# A helical minibinder against a CGGC domain protein

The surface covered by this binder is built mostly from loops, with a few residues from short helices. It presents tyrosine, phenylalanine and proline rings alongside cysteines, exposed backbone groups and an arginine. It belongs to a CGGC domain-containing protein from Thermodesulfobacteriota, and the binder is an 88-residue helical miniprotein. All structures and binding changes described here come from computation, not experiment.

Target sequence: MKKAGIIRCLNTEAMCPGTACFKMAKEGKMGFESVGSVEVIGHVTCGGCPGKQILPRAEKMIEKGAEVIVLSSCIVGKHPGGRYYPCPFLPQIKQILETHIRDKAQIIYGTH

Starting binder: SFPIMKRIVRVLREIKRRRMSLEEIIAYLRRKVREEKNPELREDLEQMLRNFAENGLSVKGTFGYFMHKYQYQLSDEEKDELEEEFEQ

Predicted starting complex, target first:
Amino acid sequence: MKKAGIIRCLNTEAMCPGTACFKMAKEGKMGFESVGSVEVIGHVTCGGCPGKQILPRAEKMIEKGAEVIVLSSCIVGKHPGGRYYPCPFLPQIKQILETHIRDKAQIIYGTH
Amino acid sequence: SFPIMKRIVRVLREIKRRRMSLEEIIAYLRRKVREEKNPELREDLEQMLRNFAENGLSVKGTFGYFMHKYQYQLSDEEKDELEEEFEQ
Repeated sequence: MKKAGIIRCLNTEAMCPGTACFKMAKEGKMGFESVGSVEVIGHVTCGGCPGKQILPRAEKMIEKGAEVIVLSSCIVGKHPGGRYYPCPFLPQIKQILETHIRDKAQIIYGTH
Repeated sequence: SFPIMKRIVRVLREIKRRRMSLEEIIAYLRRKVREEKNPELREDLEQMLRNFAENGLSVKGTFGYFMHKYQYQLSDEEKDELEEEFEQ
């Protein structure tokens, strides 16, 4: 069972406790289908717009043993059956993560 | 929430309607921040200013930013109304 770190949106935290993300991680469903059930070893926010803290937070979780870095659906904006607005900085966040950590961890875009 | 989003959309429509340059947007938003007495809306106006001045977002990108921020506090009907108003 792989170890995973989850990064979520700071702006939506007041309305979302993260339970769906942990449920999908435990069950290996939705965004986690490619890796199966995971042990969530870290759950952090993006640190605020435009997401400059995402890379160092991802790197810290990798240092602590994360093999998978997961951007939650609140950042990615992909949900079945619902209308969602993605984080406007997502393209830059993807570019930074793919450039700096893709050889260190698997990156998953979306939890549910 | 929805009342704050209506205020935000009005500000963005004015910027779009008047085709403000970046310098004009910055000056306009600094005045709006200075005049705003509601601390929650003032914080959003300050973030709007940073979106234009520091983060390089367009008017449409900034609308998307606030829809993203408030999406879990808005009904589908409210989202439709805000999108329609922004496009007017």

The binder's helix 4 lies across the site, reaching target residues that include Asn11, Met15, Cys74 and the stretch from Tyr84 to Phe89. Helix 3 and the following loop meet the target near Phe89, while helix 5 faces target Arg83 and Tyr85. Each step makes substitutions in the reference, the best design so far, and is compared with it.

## 1. D76Y

Binder Asp76, in helix 5, only grazes target Arg83. D76Y is probably indistinguishable from the reference in predicted binding. The tyrosine rests against Arg83, but this added contact brings no evident benefit, and Asp76 stays.

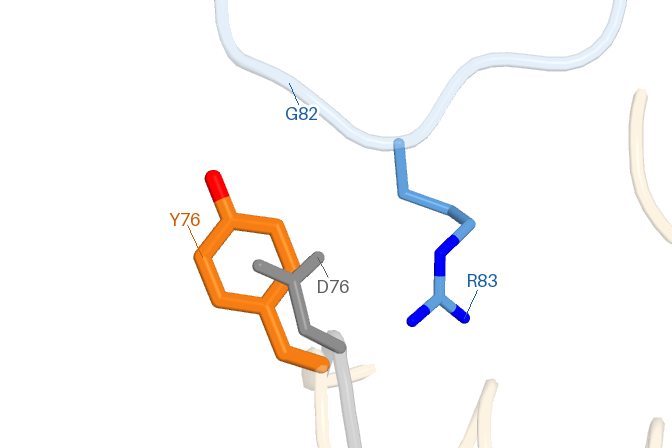
D76Y near target Gly82 and Arg83, with the old side chain in gray, the new one in orange and target residues in blue. In every panel, a dashed line is a polar contact in that particular model; the text goes by what most predictions agree on, which may be fewer bonds.

## 2. N55Y

Binder Asn55, in helix 3, lies against target Pro50 and Phe89. The binder bearing N55Y is predicted to hold the target as well as the reference does. Tyrosine keeps both contacts and adds a hydrogen bond to the backbone of target Cys49, which may merely replace one to water. Asn55 is retained.

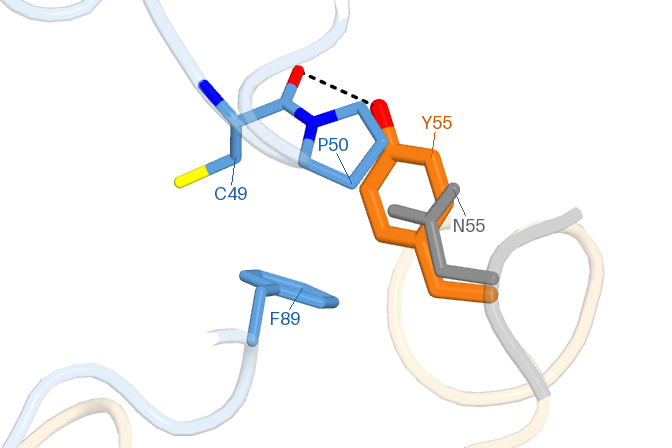
N55Y with target Cys49, Pro50 and Phe89.

## 3. Q71Y+D80T+E83F

Binder Gln71, in helix 4, touches target Tyr85 and hydrogen-bonds to its backbone. In helix 5, Asp80 and Glu83 form salt bridges with target Arg83, and Glu83 also touches and hydrogen-bonds to Tyr85. The computed outcome for Q71Y+D80T+E83F is a loss, and the set is dropped.

Tyr71 lies against target His79 and Tyr85 without the backbone bond, Thr80 makes no lasting contact, and Phe83 only brushes the target. Binder Lys79 also leaves Tyr85. Losing so many polar partnerships probably costs more than the rings return, though no single substitution can be blamed.

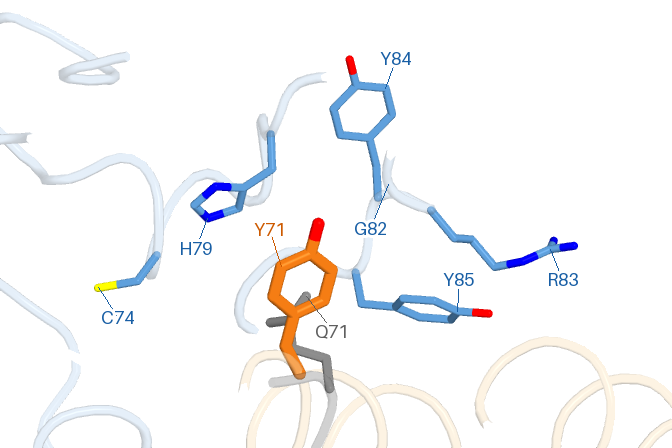
Q71Y with nearby target residues, including His79, Tyr84 and Tyr85.

## 4. D76E

Binder Asp76 sits at the fringe of target Arg83. Incorporating D76E is not expected to alter affinity. The longer acid still only skims the arginine, and although binder Lys79 gains a hydrogen bond to that residue's backbone, the substitution is not kept.

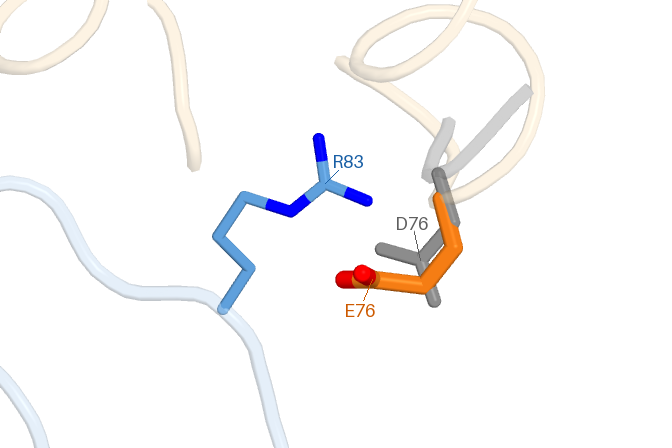
D76E beside target Arg83.

## 5. Q73F

Binder Gln73, in helix 4, leans on target Met15. The predicted verdict on Q73F is an equivalent binder. Aromatic rings often pair well with methionine, but phenylalanine finds no partner beyond the one glutamine already has. Gln73 remains.

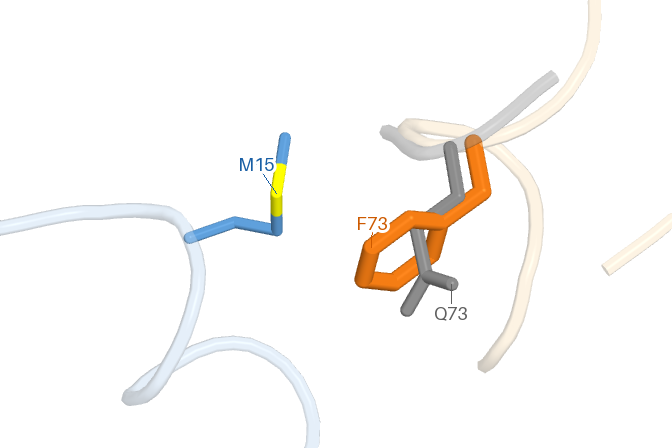
Q73F beside target Met15.

## 6. G64Y

Binder Gly64, in helix 4, has only slight contact with target Tyr85. The binder bearing G64Y is predicted to engage the target more tightly than the reference does, and takes its place.

The new ring settles against Tyr85. Binder Lys79 gains a hydrogen bond to the backbone of target Arg83, while binder Glu83 gives up its packing against Tyr85 but keeps its hydrogen bond. Tyrosine likely covers aromatic surface that glycine leaves bare, and replacing a glycine may also steady the helix.

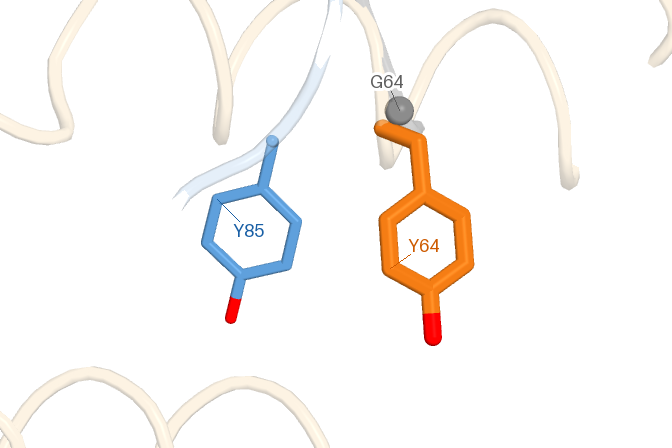
G64Y beside target Tyr85.

## 7. E23S

Binder Glu23, in helix 2, has no persistent contact with the target. E23S probably matches the reference in modelled binding. Serine is equally uninvolved, and is not adopted.

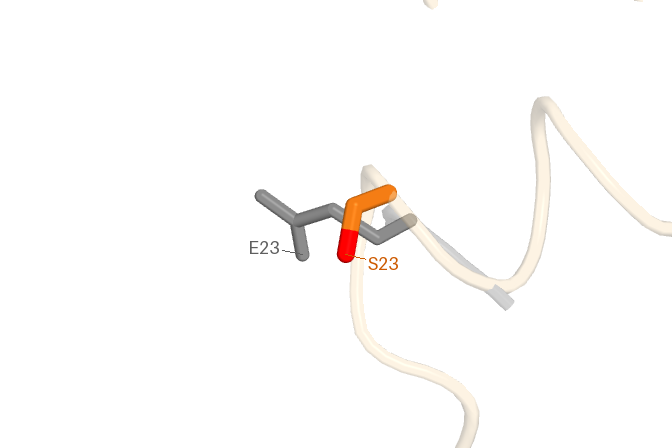
E23S, with no target residue near enough to draw.

## 8. Y72F+D76L+E83K

Binder Tyr72, in helix 4, nestles among target Thr12, Cys74 and Tyr84 and hydrogen-bonds to target His79. Binder Asp76 grazes Arg83, and Glu83 hydrogen-bonds to Tyr85. The binder bearing Y72F+D76L+E83K is predicted to hold the target less well than the reference, which stands.

Phe72 lacks the hydroxyl for the His79 bond and also loses Cys74. Leu76 rests on Arg83, while Lys83 scarcely reaches Tyr85. The two lost hydrogen bonds and a more positive helix facing an arginine are plausible causes that this step cannot separate.

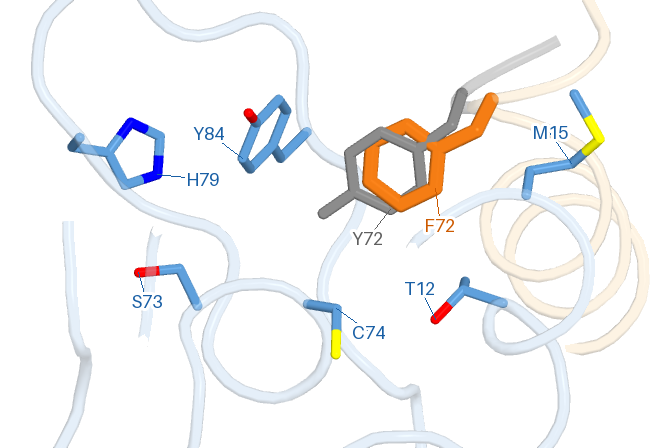
Y72F with surrounding target residues, including Thr12, Cys74, His79 and Tyr84.

## 9. K79I

Binder Lys79, in helix 5, runs along target Tyr85 and hydrogen-bonds to the backbone of target Arg83. Relative to the reference, the computed outcome for K79I is a loss, so lysine stays.

Isoleucine hardly reaches either residue, and binder His68 exchanges its backbone bond to target Cys74 for one to Tyr85. The position seems to need lysine's length and polar tip, which a short, branched hydrocarbon cannot supply.

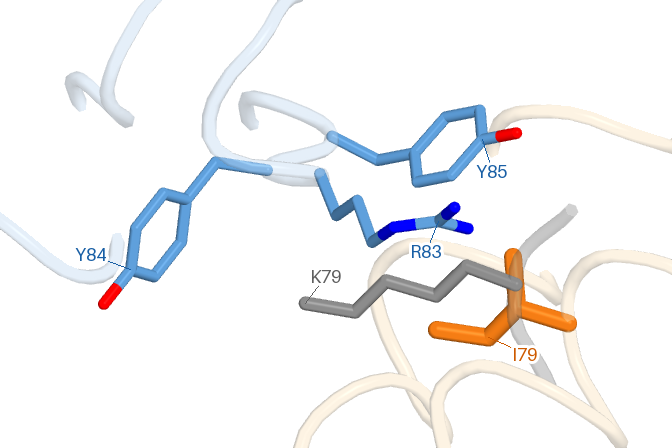
K79I with target Arg83, Tyr84 and Tyr85.

## 10. Y64M+H68R+Y72V

These three rings line the binder's helix 4. Tyr64 covers target Tyr85; His68 fits among Cys9, Tyr85, Pro86 and Cys87, bonding to the backbones of Cys74 and Cys87; and Tyr72 meets Thr12, Cys74, His79 and Tyr84. Incorporating Y64M+H68R+Y72V is expected to reduce affinity, and the set is discarded.

Met64 touches Tyr85 and Pro86. Arg68 keeps the Cys74 bond but loses Cys9, Pro86 and the Cys87 bond, and Val72 touches only Met15. Neighboring contacts shift too, including a new salt bridge from binder Asp76 to Arg83. The center of the interface probably fits less closely, with each substitution's share unknown.

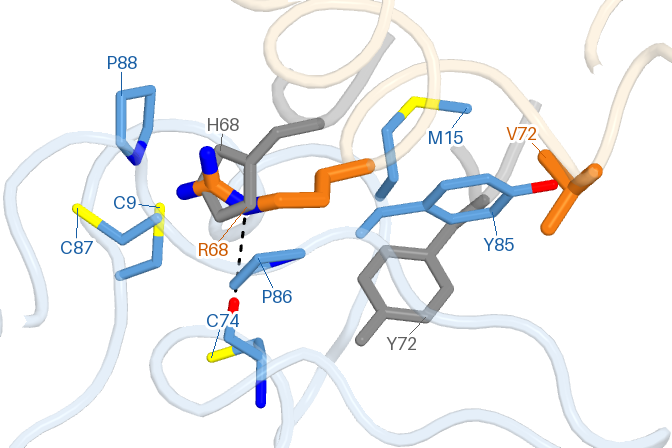
H68R and Y72V with target residues including Cys9, Met15, Cys74, Tyr85 and Cys87.

## 11. E83D

Binder Glu83 hydrogen-bonds to target Tyr85. The predicted verdict on E83D is an impaired binder, and glutamate is retained.

Aspartate keeps that bond and even forms a salt bridge with target Arg83. However, binder Gln71 and Tyr72 both lose contact with target Tyr84, and binder Lys79 touches Arg83 without its backbone bond. The shorter acid may reach its partners only by pulling its neighbors out of position.

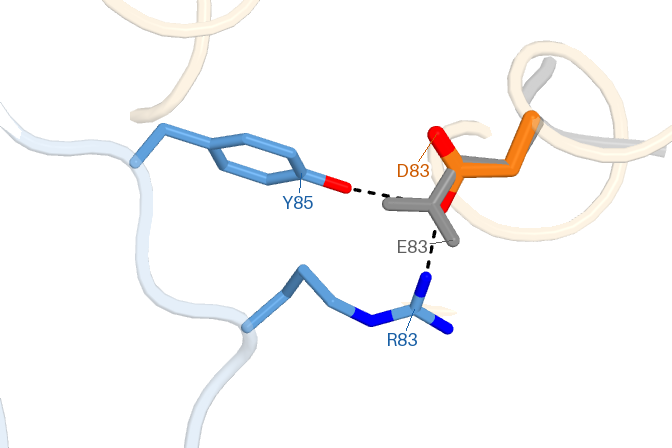
E83D with target Arg83 and Tyr85.

## 12. Y65H

Binder Tyr65, in helix 4, hydrogen-bonds to target Asn11 and lies against Cys49, Pro88 and Phe89. The binder bearing Y65H is predicted to engage the target more tightly, and becomes the reference.

Histidine keeps the three packing partners but loses the Asn11 bond, while binder Lys79 gains contact with target Arg83. The smaller ring may sit more comfortably here, though the contacts alone do not explain the gain.

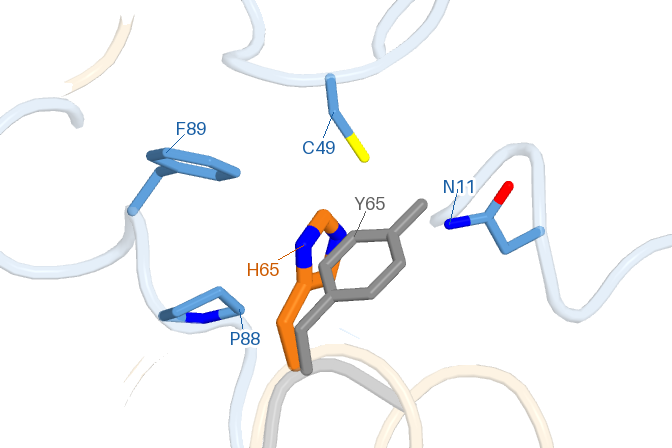
Y65H with target Asn11, Cys49, Pro88 and Phe89.

## 13. L57K

Binder Leu57, in the loop after helix 3, rests on target Pro88 and Phe89. In predicted binding, L57K is probably level with the reference. Lysine keeps the Phe89 contact and trades packing against Pro88 for a hydrogen bond to its backbone, apparently an even exchange. Leu57 stays.

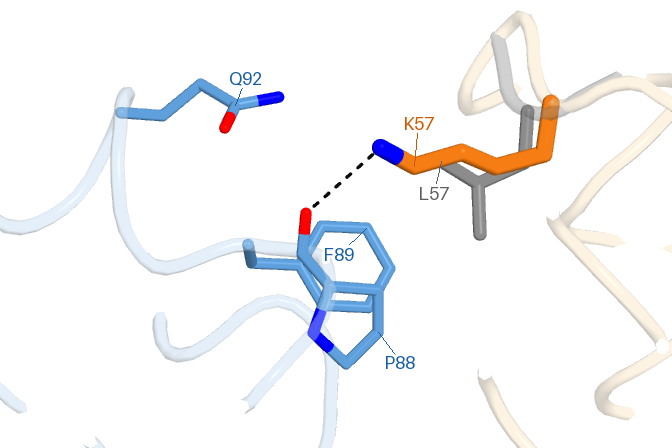
L57K with target Pro88, Phe89 and Gln92.

## 14. K69R

Binder Lys69, in helix 4, touches target Asn11. The binder bearing K69R is expected to hold the target as well as the reference does. Arginine preserves both the charge and the contact, and is not carried forward.

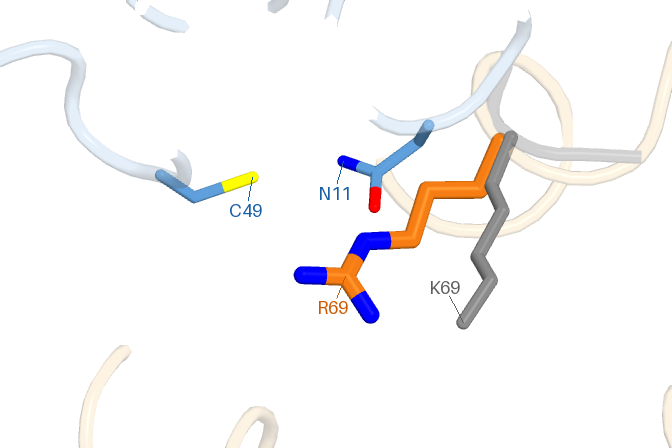
K69R with target Asn11 and Cys49.

## 15. R13L

Binder Arg13, in helix 1, makes no regular contact with the target. The computed outcome for R13L is a draw. Leucine also stays clear of the interface, and the reference is unchanged.

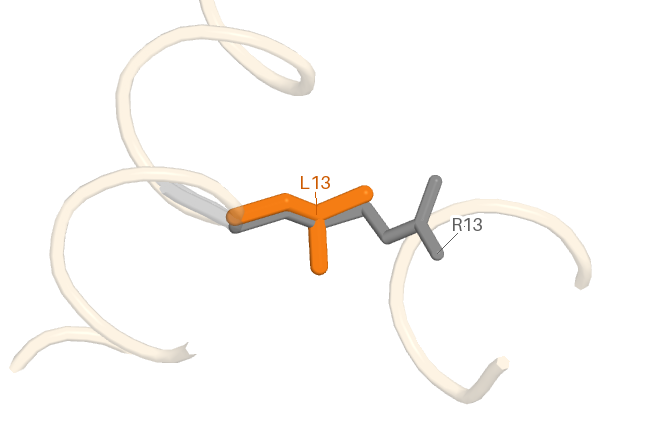
R13L, with no target residue within drawing range.

## 16. N51H

Binder Asn51, in helix 3, just brushes target Phe89. Incorporating N51H is predicted to leave affinity about the same. His51 lies against target Cys49 and Phe89, but binder His65 loses both of these and Pro88. The histidines seem to compete for one patch, and Asn51 is kept.

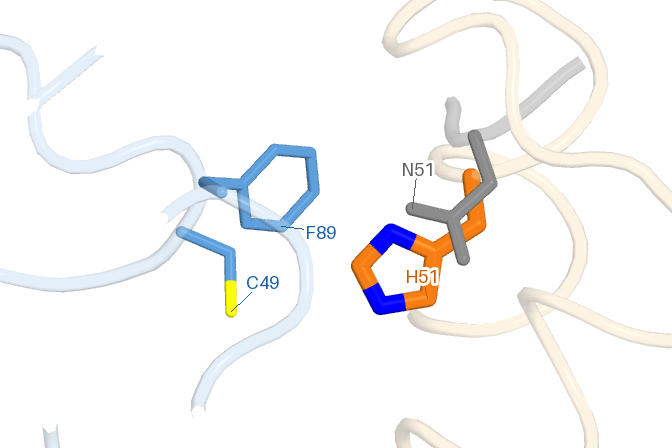
N51H with target Cys49 and Phe89.

## 17. M48Q+D80E+E81A

Binder Met48, in helix 3, and Glu81, in helix 5, have no lasting target contacts, while Asp80 forms a salt bridge with target Arg83. The predicted verdict on M48Q+D80E+E81A is an improved binder, which becomes the reference.

Gln48 and Ala81 remain off the interface, Glu80 only skims Arg83, and binder Tyr72 gains packing against target His79. These contacts offer little explanation. Glutamate and alanine both suit helices well, so a steadier helix 5 is possible, but no substitution can be credited alone.

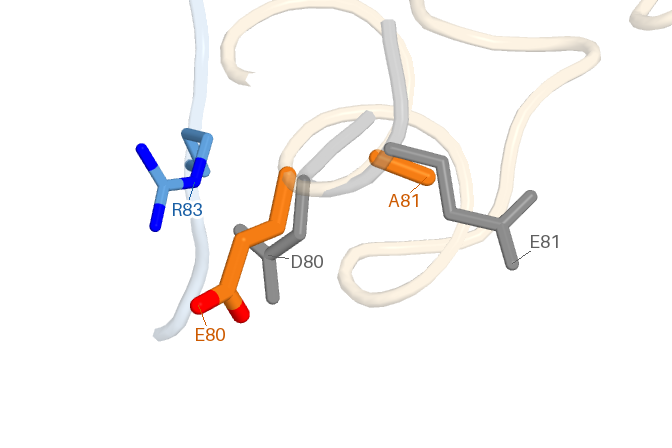
D80E and E81A near target Arg83.

## 18. M67A+Q71E+E83M

Binder Met67, in helix 4, rests on target Tyr85. Gln71 touches Tyr84 and Tyr85 and bonds to the latter's backbone, while Glu83 pairs with Arg83 and Tyr85. The binder bearing M67A+Q71E+E83M is predicted to engage the target far less tightly than the reference, and is set aside.

The modelled complex is too uncertain for new contacts to be described. All three original side chains meet Tyr85, so changing them together may undo the grip on that residue.

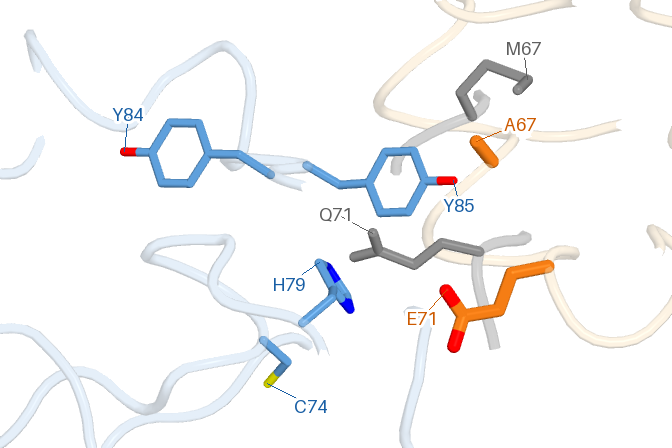
Q71E and M67A with target Cys74, His79, Tyr84 and Tyr85.

## 19. D76R

Binder Asp76 lightly touches target Gly82 and Arg83. D76R is probably looser than the reference in predicted binding, and is not kept. The new arginine only grazes Arg83. Since tyrosine and glutamate are tolerated here in an earlier reference, repulsion between positive charges is a likelier cause than size.

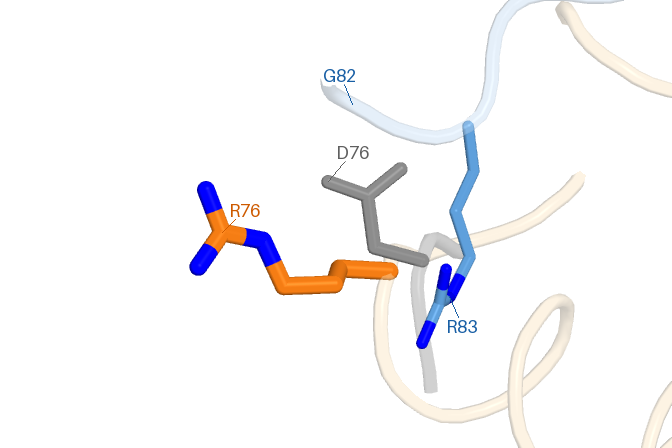
D76R near target Gly82 and Arg83.

## The resulting design

The best design is the reference from step 17, carrying M48Q+G64Y+Y65H+D80E+E81A. It is predicted to bind far better than the starting binder, and its interface is modelled with confidence.

Final binder: SFPIMKRIVRVLREIKRRRMSLEEIIAYLRRKVREEKNPELREDLEQQLRNFAENGLSVKGTFYHFMHKYQYQLSDEEKEALEEEFEQ

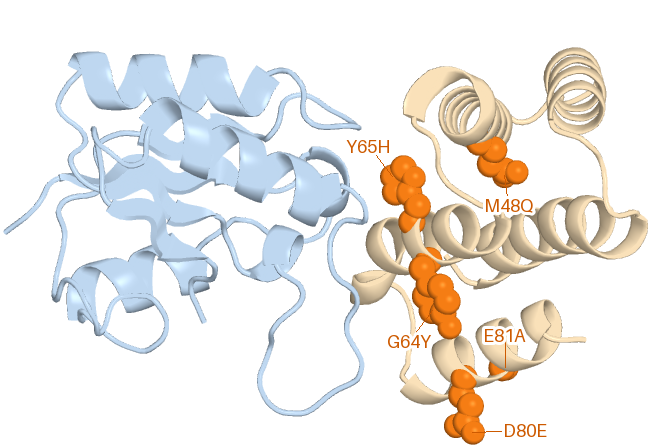
The final complex, with the target in pale blue, the binder in pale orange and side chains that differ from the start as orange spheres.

## What this target wants

The predictions favor a binder that surrounds target Tyr85. Tyrosine at binder position 64 does better than glycine, joining Met67, His68, Gln71, Lys79 and Glu83 around that residue. Positions 79 and 83 appear to need long, polar side chains: lysine to reach the backbone of target Arg83, and glutamate to reach the Tyr85 hydroxyl.

Along helix 4, histidine is favored over tyrosine at position 65, facing target Cys49, Pro88 and Phe89. His68 and Gln71 bond to target backbone, and Tyr72 bonds to target His79. These three and Met67 look worth preserving, although they are changed only in combinations. Binder positions 51, 55, 57, 69 and 73 tolerate the alternatives tried without gain, as do the noncontacting positions 13 and 23. Gln48, Glu80 and Ala81 are favored only as a group.

The predictions argue against arginine at binder position 76, isoleucine at 79, aspartate at 83, and replacing several of Tyr85's partners at once. They also caution against judging a substitution by one new hydrogen bond or salt bridge, since neither reliably improves computed binding at this site.